User: The target is a histidine triad domain protein from Solobacterium: MCIFCDIIDHKIPSKVVYEDDNVLAILDISQVTYGHTIVMPKKHVANILEADTETVKQCAEVTSNLSKKIVHVTKAAGCNILNNCGEVAGQTVHHLHFHIIPRYSVDDACQFIFNKSKPQDLEEVLKTIKEA

The starting nanobody, numbered sequentially like the target, is: DVQLVESGGGLVQPGGSLRLSCAASGRIFNTNNMGWFRQAPGKEREFIGAIIKAYDYPYYAVSEKGRFTISRDNSKNTLYLQMNSLRPEDTAVYYCAASRGYWADYDSRSWNYWGQGTLVTVSS

A model of the two together, with the target as the first chain:
Amino acid sequence: MCIFCDIIDHKIPSKVVYEDDNVLAILDISQVTYGHTIVMPKKHVANILEADTETVKQCAEVTSNLSKKIVHVTKAAGCNILNNCGEVAGQTVHHLHFHIIPRYSVDDACQFIFNKSKPQDLEEVLKTIKEA
Amino acid sequence: DVQLVESGGGLVQPGGSLRLSCAASGRIFNTNNMGWFRQAPGKEREFIGAIIKAYDYPYYAVSEKGRFTISRDNSKNTLYLQMNSLRPEDTAVYYCAASRGYWADYDSRSWNYWGQGTLVTVSS
Repeated sequence: MCIFCDIIDHKIPSKVVYEDDNVLAILDISQVTYGHTIVMPKKHVANILEADTETVKQCAEVTSNLSKKIVHVTKAAGCNILNNCGEVAGQTVHHLHFHIIPRYSVDDACQFIFNKSKPQDLEEVLKTIKEA
Repeated sequence: DVQLVESGGGLVQPGGSLRLSCAASGRIFNTNNMGWFRQAPGKEREFIGAIIKAYDYPYYAVSEKGRFTISRDNSKNTLYLQMNSLRPEDTAVYYCAASRGYWADYDSRSWNYWGQGTLVTVSS
């Protein structure tokens, strides 16, 4: 049980962008950028690492369709699709949700920073991933 | 140093009522979601309820048919927990907490500021 489960059950108010039997999309109250929306399955699953494939497919389809609509109607130049899995990656609500963050310029309110990591041997990385 | 201070705990008989208070700094109170947790002996901290700052709306993990009510007094920067029809299983240390996020989750790891706790004992 989580706050998003209560929103899905209509116990807590929200601004619904889209809803079907399996998926709910609402405005994120933070509005990192204008039009910031989150898409979640009605089924409670913590994140994409734990979700079954069908749940992910349903959410991905809705996310894609809503992104096209939102970018068009807000006159955004593009968007970011963000899914945080685990607290180290910034997940604070443990219910799977995909962010749609409309982008209006390179220096708008949303900034992603990637610090340089140490060099990696790509063949070794690939081998590790494929042999798992 | 101390940003959240709970008070109002004590011994109460089953069926009784108790009102807990949480005094917060104005900065914490006005910029955070505010909520209540409890921890019974040997148990994990359990979410009771919170007010989401953006909505000014209380919500509850424990819906004991309206037994617990969360409210606040903005003029005193104080959060309240009114507990009615208390039962022995309500015996716990009750914590006030605040979360910087826009969404407050039932998971205690998402909460940034904590009081020292106030003990509530429900016993005949």

Reply: Every structure and outcome here reflects a computed prediction of the interface, not a laboratory measurement.

User: What do Tyr55Phe, Asp107Leu and Arg109Asn do to the binder?

Reply: This variant is inferior by the score, so the starting design remains the template. Tyr55 lies against target Ile12, Pro13 and Ile29 and hydrogen-bonds to the Pro13 backbone, which a phenylalanine side chain cannot do. Binder Asp107 and Arg109 sit near target Glu87. The variant has no reliable placement, so its contacts cannot explain the decline.

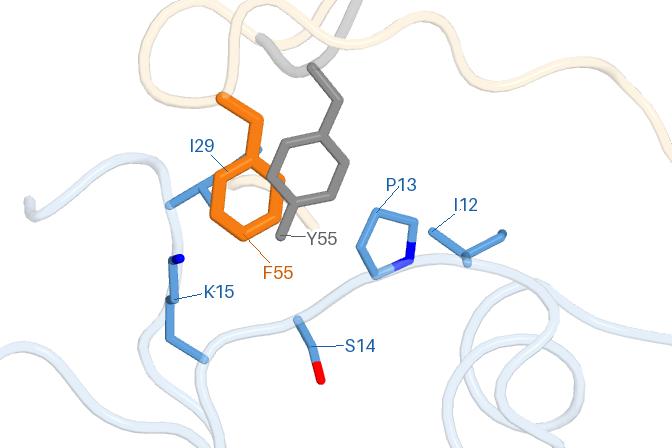
Tyr55Phe, with the old side chain gray, the new one orange, and target Ile12, Pro13, Ser14, Lys15 and Ile29 blue. Only one of the repeated predictions is pictured each time, with dashes for its possible hydrogen bonds; only those that persist from model to model count as bonds in the text.

User: What about Ala104Gly, Asp107Ser and Trp111Tyr in CDR3?

Reply: The result is superior by the score and becomes the template. Ser107 removes a negative charge near target Glu87, plausibly easing repulsion. Binder position 104 only grazes the target before and after, and 111 makes no stable contact. Elsewhere, binder Tyr55, Asp105 and Tyr106 gain contact with target Ser14, Cys2 and Ile3 respectively, while Asp105 loses its bond to the target's His94 backbone. No single change can take the credit.

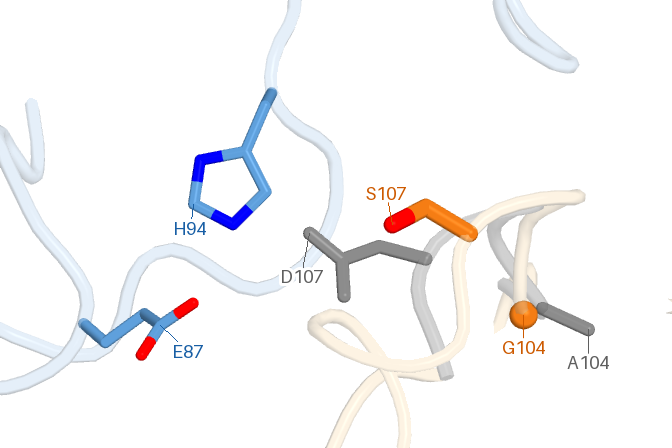
Ala104Gly and Asp107Ser, with target Glu87 and His94.

User: How do Tyr57Phe in CDR2 and Tyr102Ser in CDR3 fare?

Reply: By the score the pair is superior, and both join the template. Phe57 gives up a hydrogen bond to the target's Lys11 backbone but still covers nonpolar Ile12 and Pro13. Tyr102 rests on target Ile29 and Ser30, whereas Ser102 hydrogen-bonds to Asp28 and Ser30. A small hydroxyl side chain may suit that polar spot, though neither change is tested alone.

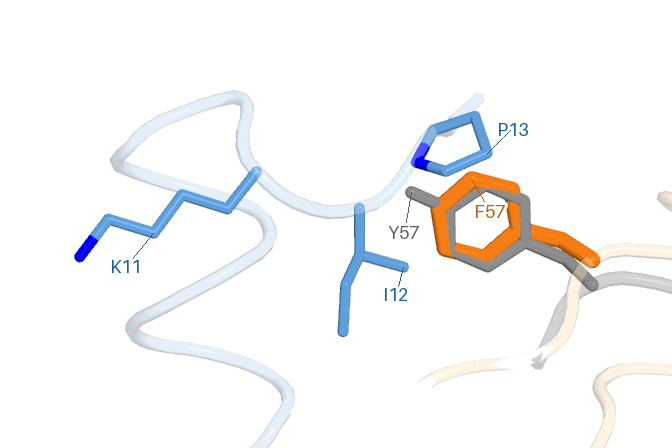
Tyr57Phe, with target Lys11, Ile12 and Pro13.

User: And Gly101Asn, Gly104Ser and Ser110Ala in CDR3?

Reply: That combination is inferior by the score and is dropped. Asn101 makes fuller contact with target Thr92 than glycine does, and Ser104 only brushes target Ile3. Ala110, lacking a hydroxyl, loses the hydrogen bond to the Thr92 backbone, which may outweigh the added packing.

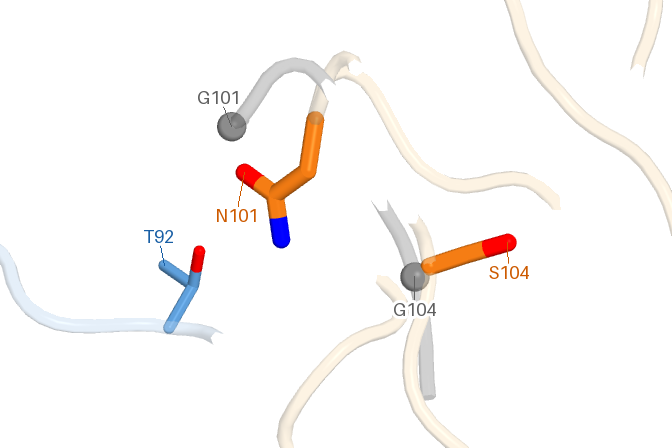
Gly101Asn and Gly104Ser, with target Thr92.

User: What happens with Ala54Pro in CDR2 and Tyr106Glu in CDR3?

Reply: The variant is far inferior by the score, and the template stands. Ala54 touches target Ile29, while Tyr106 lies against target Met1, Cys2 and Asp6 and hydrogen-bonds to Asp6. No dependable complex is predicted afterward. Glutamate might be repelled by Asp6, and proline might distort its loop.

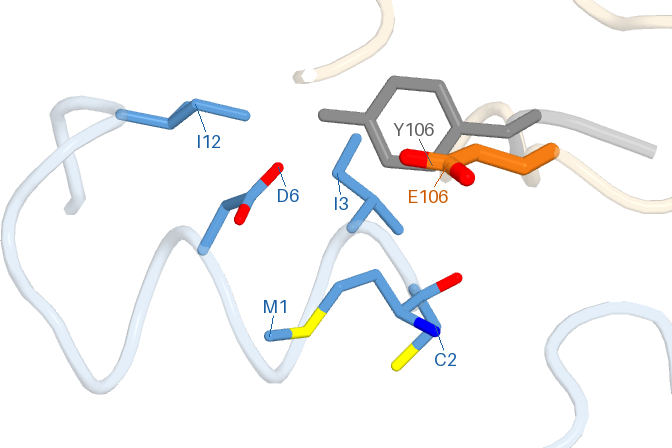
Tyr106Glu, with target Met1, Cys2, Ile3, Asp6 and Ile12.

User: How about Tyr59Glu with Gly104Ala?

Reply: This is far inferior by the score, so neither change is kept. Tyr59 in CDR2 covers target Ile3 and Ile12, a hydrophobic surface that probably suits a carboxylate poorly. Ala104 restores a methyl group where glycine skims target Ile3 and Val93. The variant's position on the target is too uncertain to read new contacts.

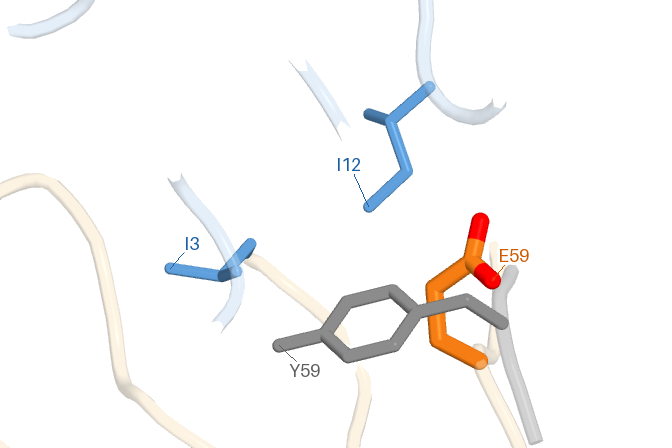
Tyr59Glu, with target Ile3 and Ile12.

User: What does Asp105Gln in CDR3 do alone?

Reply: It is inferior by the score, and aspartate stays. Asp105 sits against target Cys2 and hydrogen-bonds to the Ile3 backbone near the start of a helix, where a short, negative side chain is often favorable. The longer, neutral glutamine only grazes target Thr92 and Val93. Binder Ser102 also loses its bonds to target Asp28 and Ser30, and packing gained elsewhere apparently does not compensate.

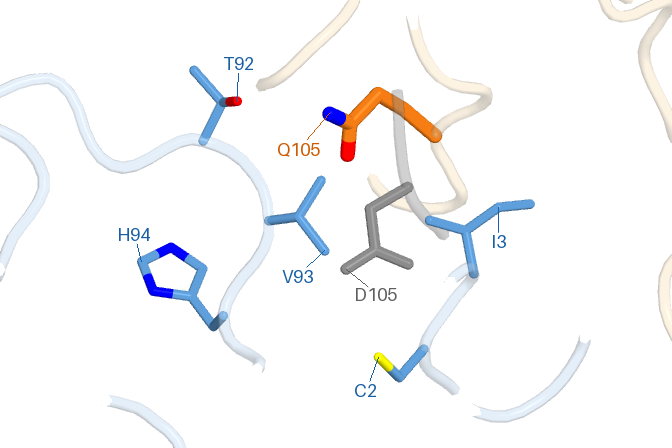
Asp105Gln, with target Cys2, Ile3, Thr92, Val93 and His94.

User: What comes of Tyr55Leu in CDR2 and Ser99Arg in CDR3?

Reply: By the score this variant is inferior, leaving the template as it is. Tyr55 spans target Pro13, Ser14, Lys15 and Ile29, but leucine reaches only Ile29, suggesting that the broad ring matters. Arg99 bonds to the backbone of target Thr92, which serine scarcely reaches. Meanwhile, binder Tyr59 leaves target Ile12, and binder Ser102 loses its bonds to target Asp28 and Ser30.

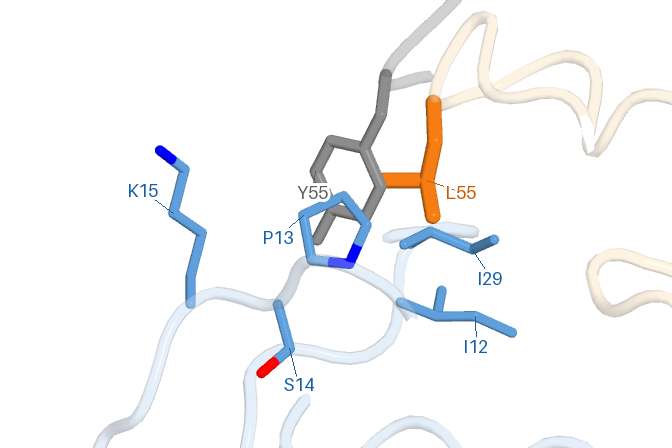
Tyr55Leu, with target Ile12, Pro13, Ser14, Lys15 and Ile29.

User: And Asn32Tyr in CDR1?

Reply: The change is inferior by the score and is not adopted. Asn32 rests on target Ile29, whereas tyrosine finds no lasting contact. Binder Trp103 loses both its packing and its hydrogen bond with target Asp28, although binder Arg109 gains a bond to target His94. The ring may be too large for the space asparagine occupies.

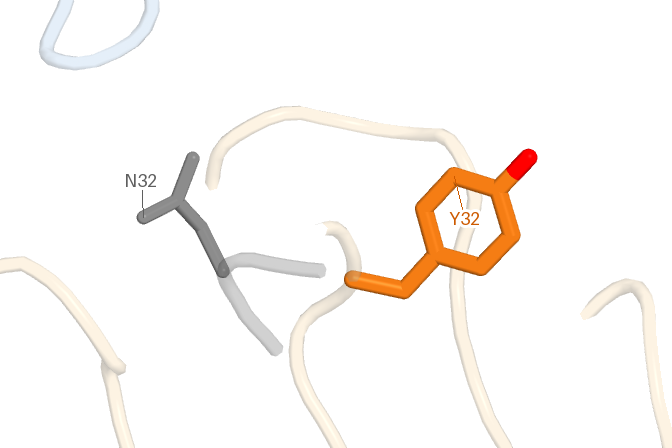
Asn32Tyr, with the old binder laid onto the new pose and no target residue near enough to draw.

User: What if Phe57Tyr and Gly104Ala restore those starting residues?

Reply: The outcome is far inferior by the score, so the template keeps Phe57 and Gly104. Tyr57 regains its bond to the target's Lys11 backbone and still covers Ile12 and Pro13, while Ala104 just brushes target Ile3. Binder Tyr55 and Trp103 lose packing on target Lys15 and Asp28 respectively, but binder Asp105 and Tyr106 gain some. These shifts do not readily explain so large a drop.

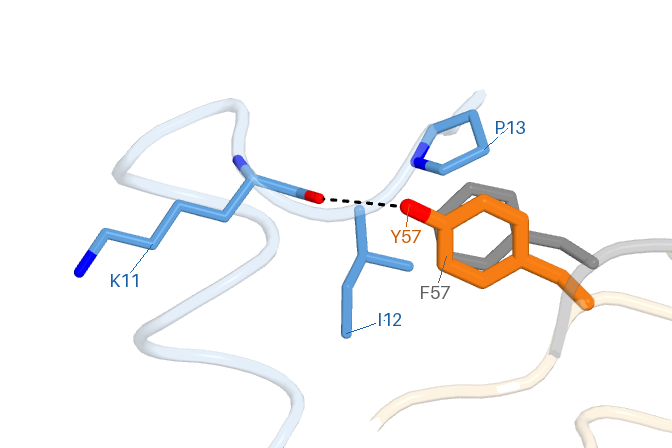
Phe57Tyr, with target Lys11, Ile12 and Pro13.

User: How does Ser110Tyr in CDR3 compare?

Reply: It is far inferior by the score, and serine is retained. Tyrosine lies against target Glu87, Thr92 and His94 and hydrogen-bonds to Glu87 and His94, but forfeits serine's bond to the Thr92 backbone. Binder Asp105 and Tyr106 shift their packing from target Cys2 and Asp6 to Val93 and Ile3. The bulk may displace the loop, even as it adds local contacts.

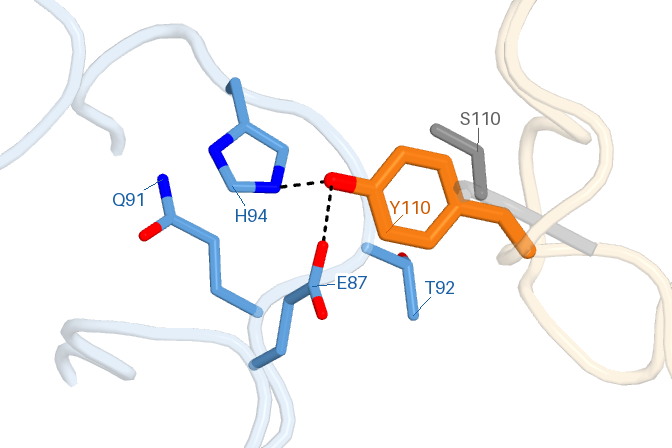
Ser110Tyr, with target Glu87, Gln91, Thr92 and His94.

User: What about Asn32Tyr, Tyr55Thr and Tyr106Trp together?

Reply: The set is far inferior by the score and is discarded. In the template, Asn32 meets target Ile29, Tyr55 covers target Pro13 to Lys15 and Ile29, and Tyr106 bonds to target Asp6. The variant yields no trustworthy arrangement. Asn32Tyr is already unfavorable alone, and losing the ring at 55 and the hydroxyl at 106 may add to the cost.

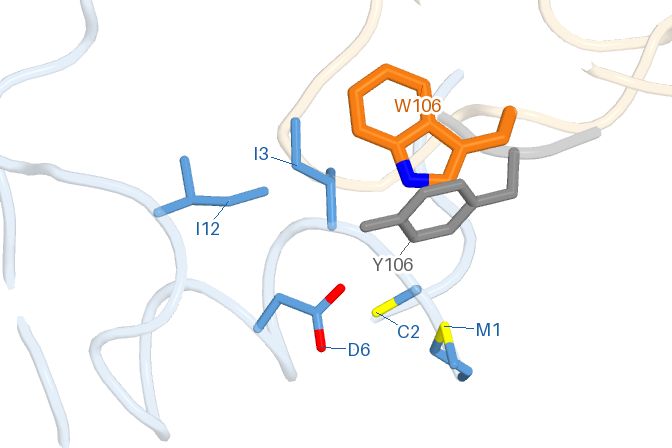
Tyr106Trp, with the variant laid onto the earlier design's pose beside target Met1, Cys2, Ile3, Asp6 and Ile12.

User: How do Ile52Val, Trp103Tyr and Asp105Ile turn out?

Reply: By the score they are far inferior, and the template holds. Position 52 in CDR2 makes only glancing contact either way. Tyr103 occupies tryptophan's hydrophobic pocket of target Phe4, Ile7, Ile26, Ile29 and Ile38, but leaves Asp28 and bonds to the Leu27 backbone. Ile105 touches target Ile3 without aspartate's backbone bond. Binder Ser102 and Tyr106 lose bonds to target Ser30 and Asp6, and new bonds from binder Tyr55 and Tyr59 seem not to offset the disruption in CDR3.

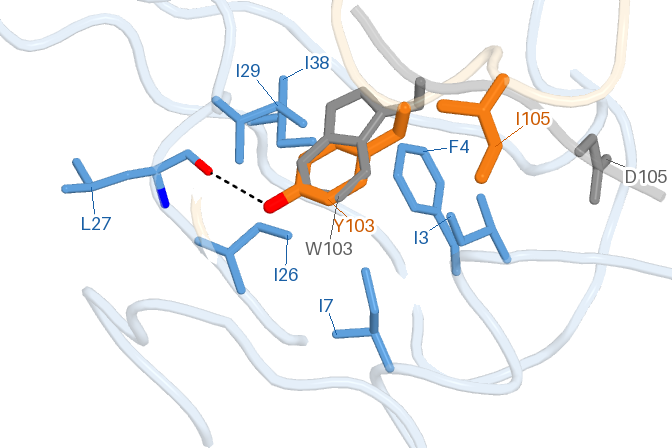
Trp103Tyr and Asp105Ile, with target Ile3, Phe4, Ile7, Ile26, Leu27, Ile29 and Ile38.

User: And Tyr59Pro with Tyr106Leu?

Reply: This pair is far inferior by the score and is set aside. It removes the rings covering target Ile3 and Ile12 and target Met1, Cys2 and Asp6, along with the hydroxyl that bonds to Asp6. The prediction settles on no clear placement, so a need for either ring is an inference.

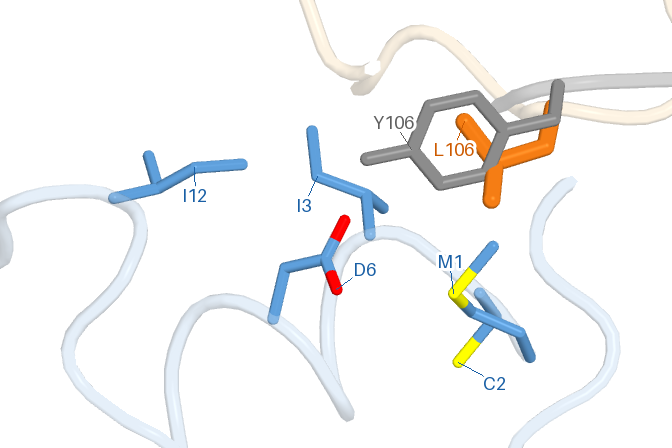
Tyr106Leu, with target Met1, Cys2, Ile3, Asp6 and Ile12.

User: What does Lys53Leu in CDR2 do?

Reply: It is superior by the score and enters the template. Neither side chain consistently touches the target, so the effect is presumably indirect. Binder Asn32, Asp105 and Tyr106 gain packing on target Ser30, Val93 and Ile3 respectively. Binder Ala54 leaves target Ile29, and binder Trp103 loses its hydrogen bond to target Asp28, so that bond appears dispensable.

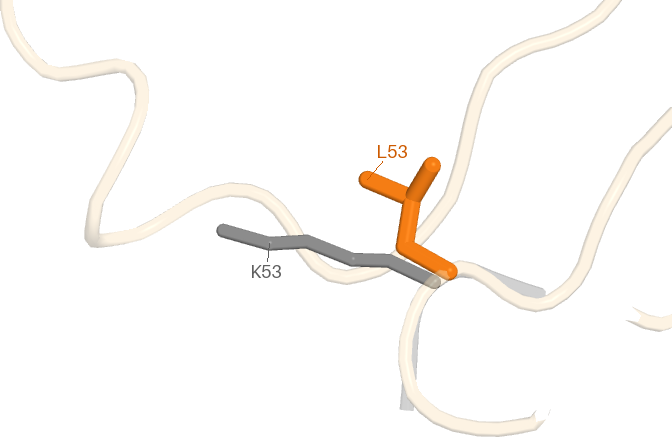
Lys53Leu, with no target residue near enough to draw.

User: Which design is best overall?

Reply: The current template, carrying Lys53Leu, Tyr57Phe, Tyr102Ser, Ala104Gly, Asp107Ser and Trp111Tyr, is far superior to the start by the score, and its interface is confidently predicted.

Its sequence is: DVQLVESGGGLVQPGGSLRLSCAASGRIFNTNNMGWFRQAPGKEREFIGAIILAYDFPYYAVSEKGRFTISRDNSKNTLYLQMNSLRPEDTAVYYCAASRGSWGDYSSRSYNYWGQGTLVTVSS

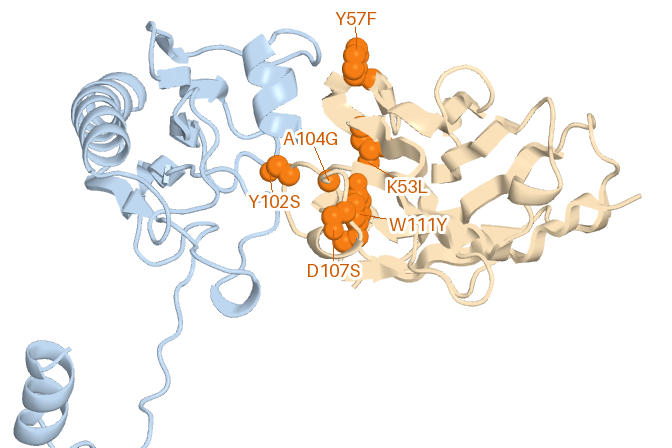
The whole final complex, with the target pale blue, the binder pale orange and side chains that differ from the start as orange spheres.

User: What does this target want from a binder?

Reply: The predictions favor aromatic side chains on its hydrophobic surfaces. Binder Trp103 fills the pocket around target Phe4, Ile7 and Ile26, while binder Tyr55, Phe57 and Tyr59 cover target Ile3, Ile12 to Lys15, and Ile29. Binder Tyr106 lies along the target's N-terminus and bonds to its Asp6.

Around these, they favor short polar residues: Asn32 against target Ile29 and Ser30, Ser102 bonding to target Asp28 and Ser30, and Asp105 and Ser110 bonding to the target backbone at Ile3 and Thr92. Near target Glu87, the best design has neutral Ser107 and a salt bridge from Arg109. Leucine is preferred to lysine at binder position 53, and glycine seems preferred at 104, though it is never changed alone.

The predictions disfavor bulky rings at binder positions 32 and 110 and glutamine at 105. Judging from combined changes, it also seems best to avoid replacing binder Tyr55, Tyr59, Trp103 or Tyr106, or placing negative charge beside target Asp6 or Glu87.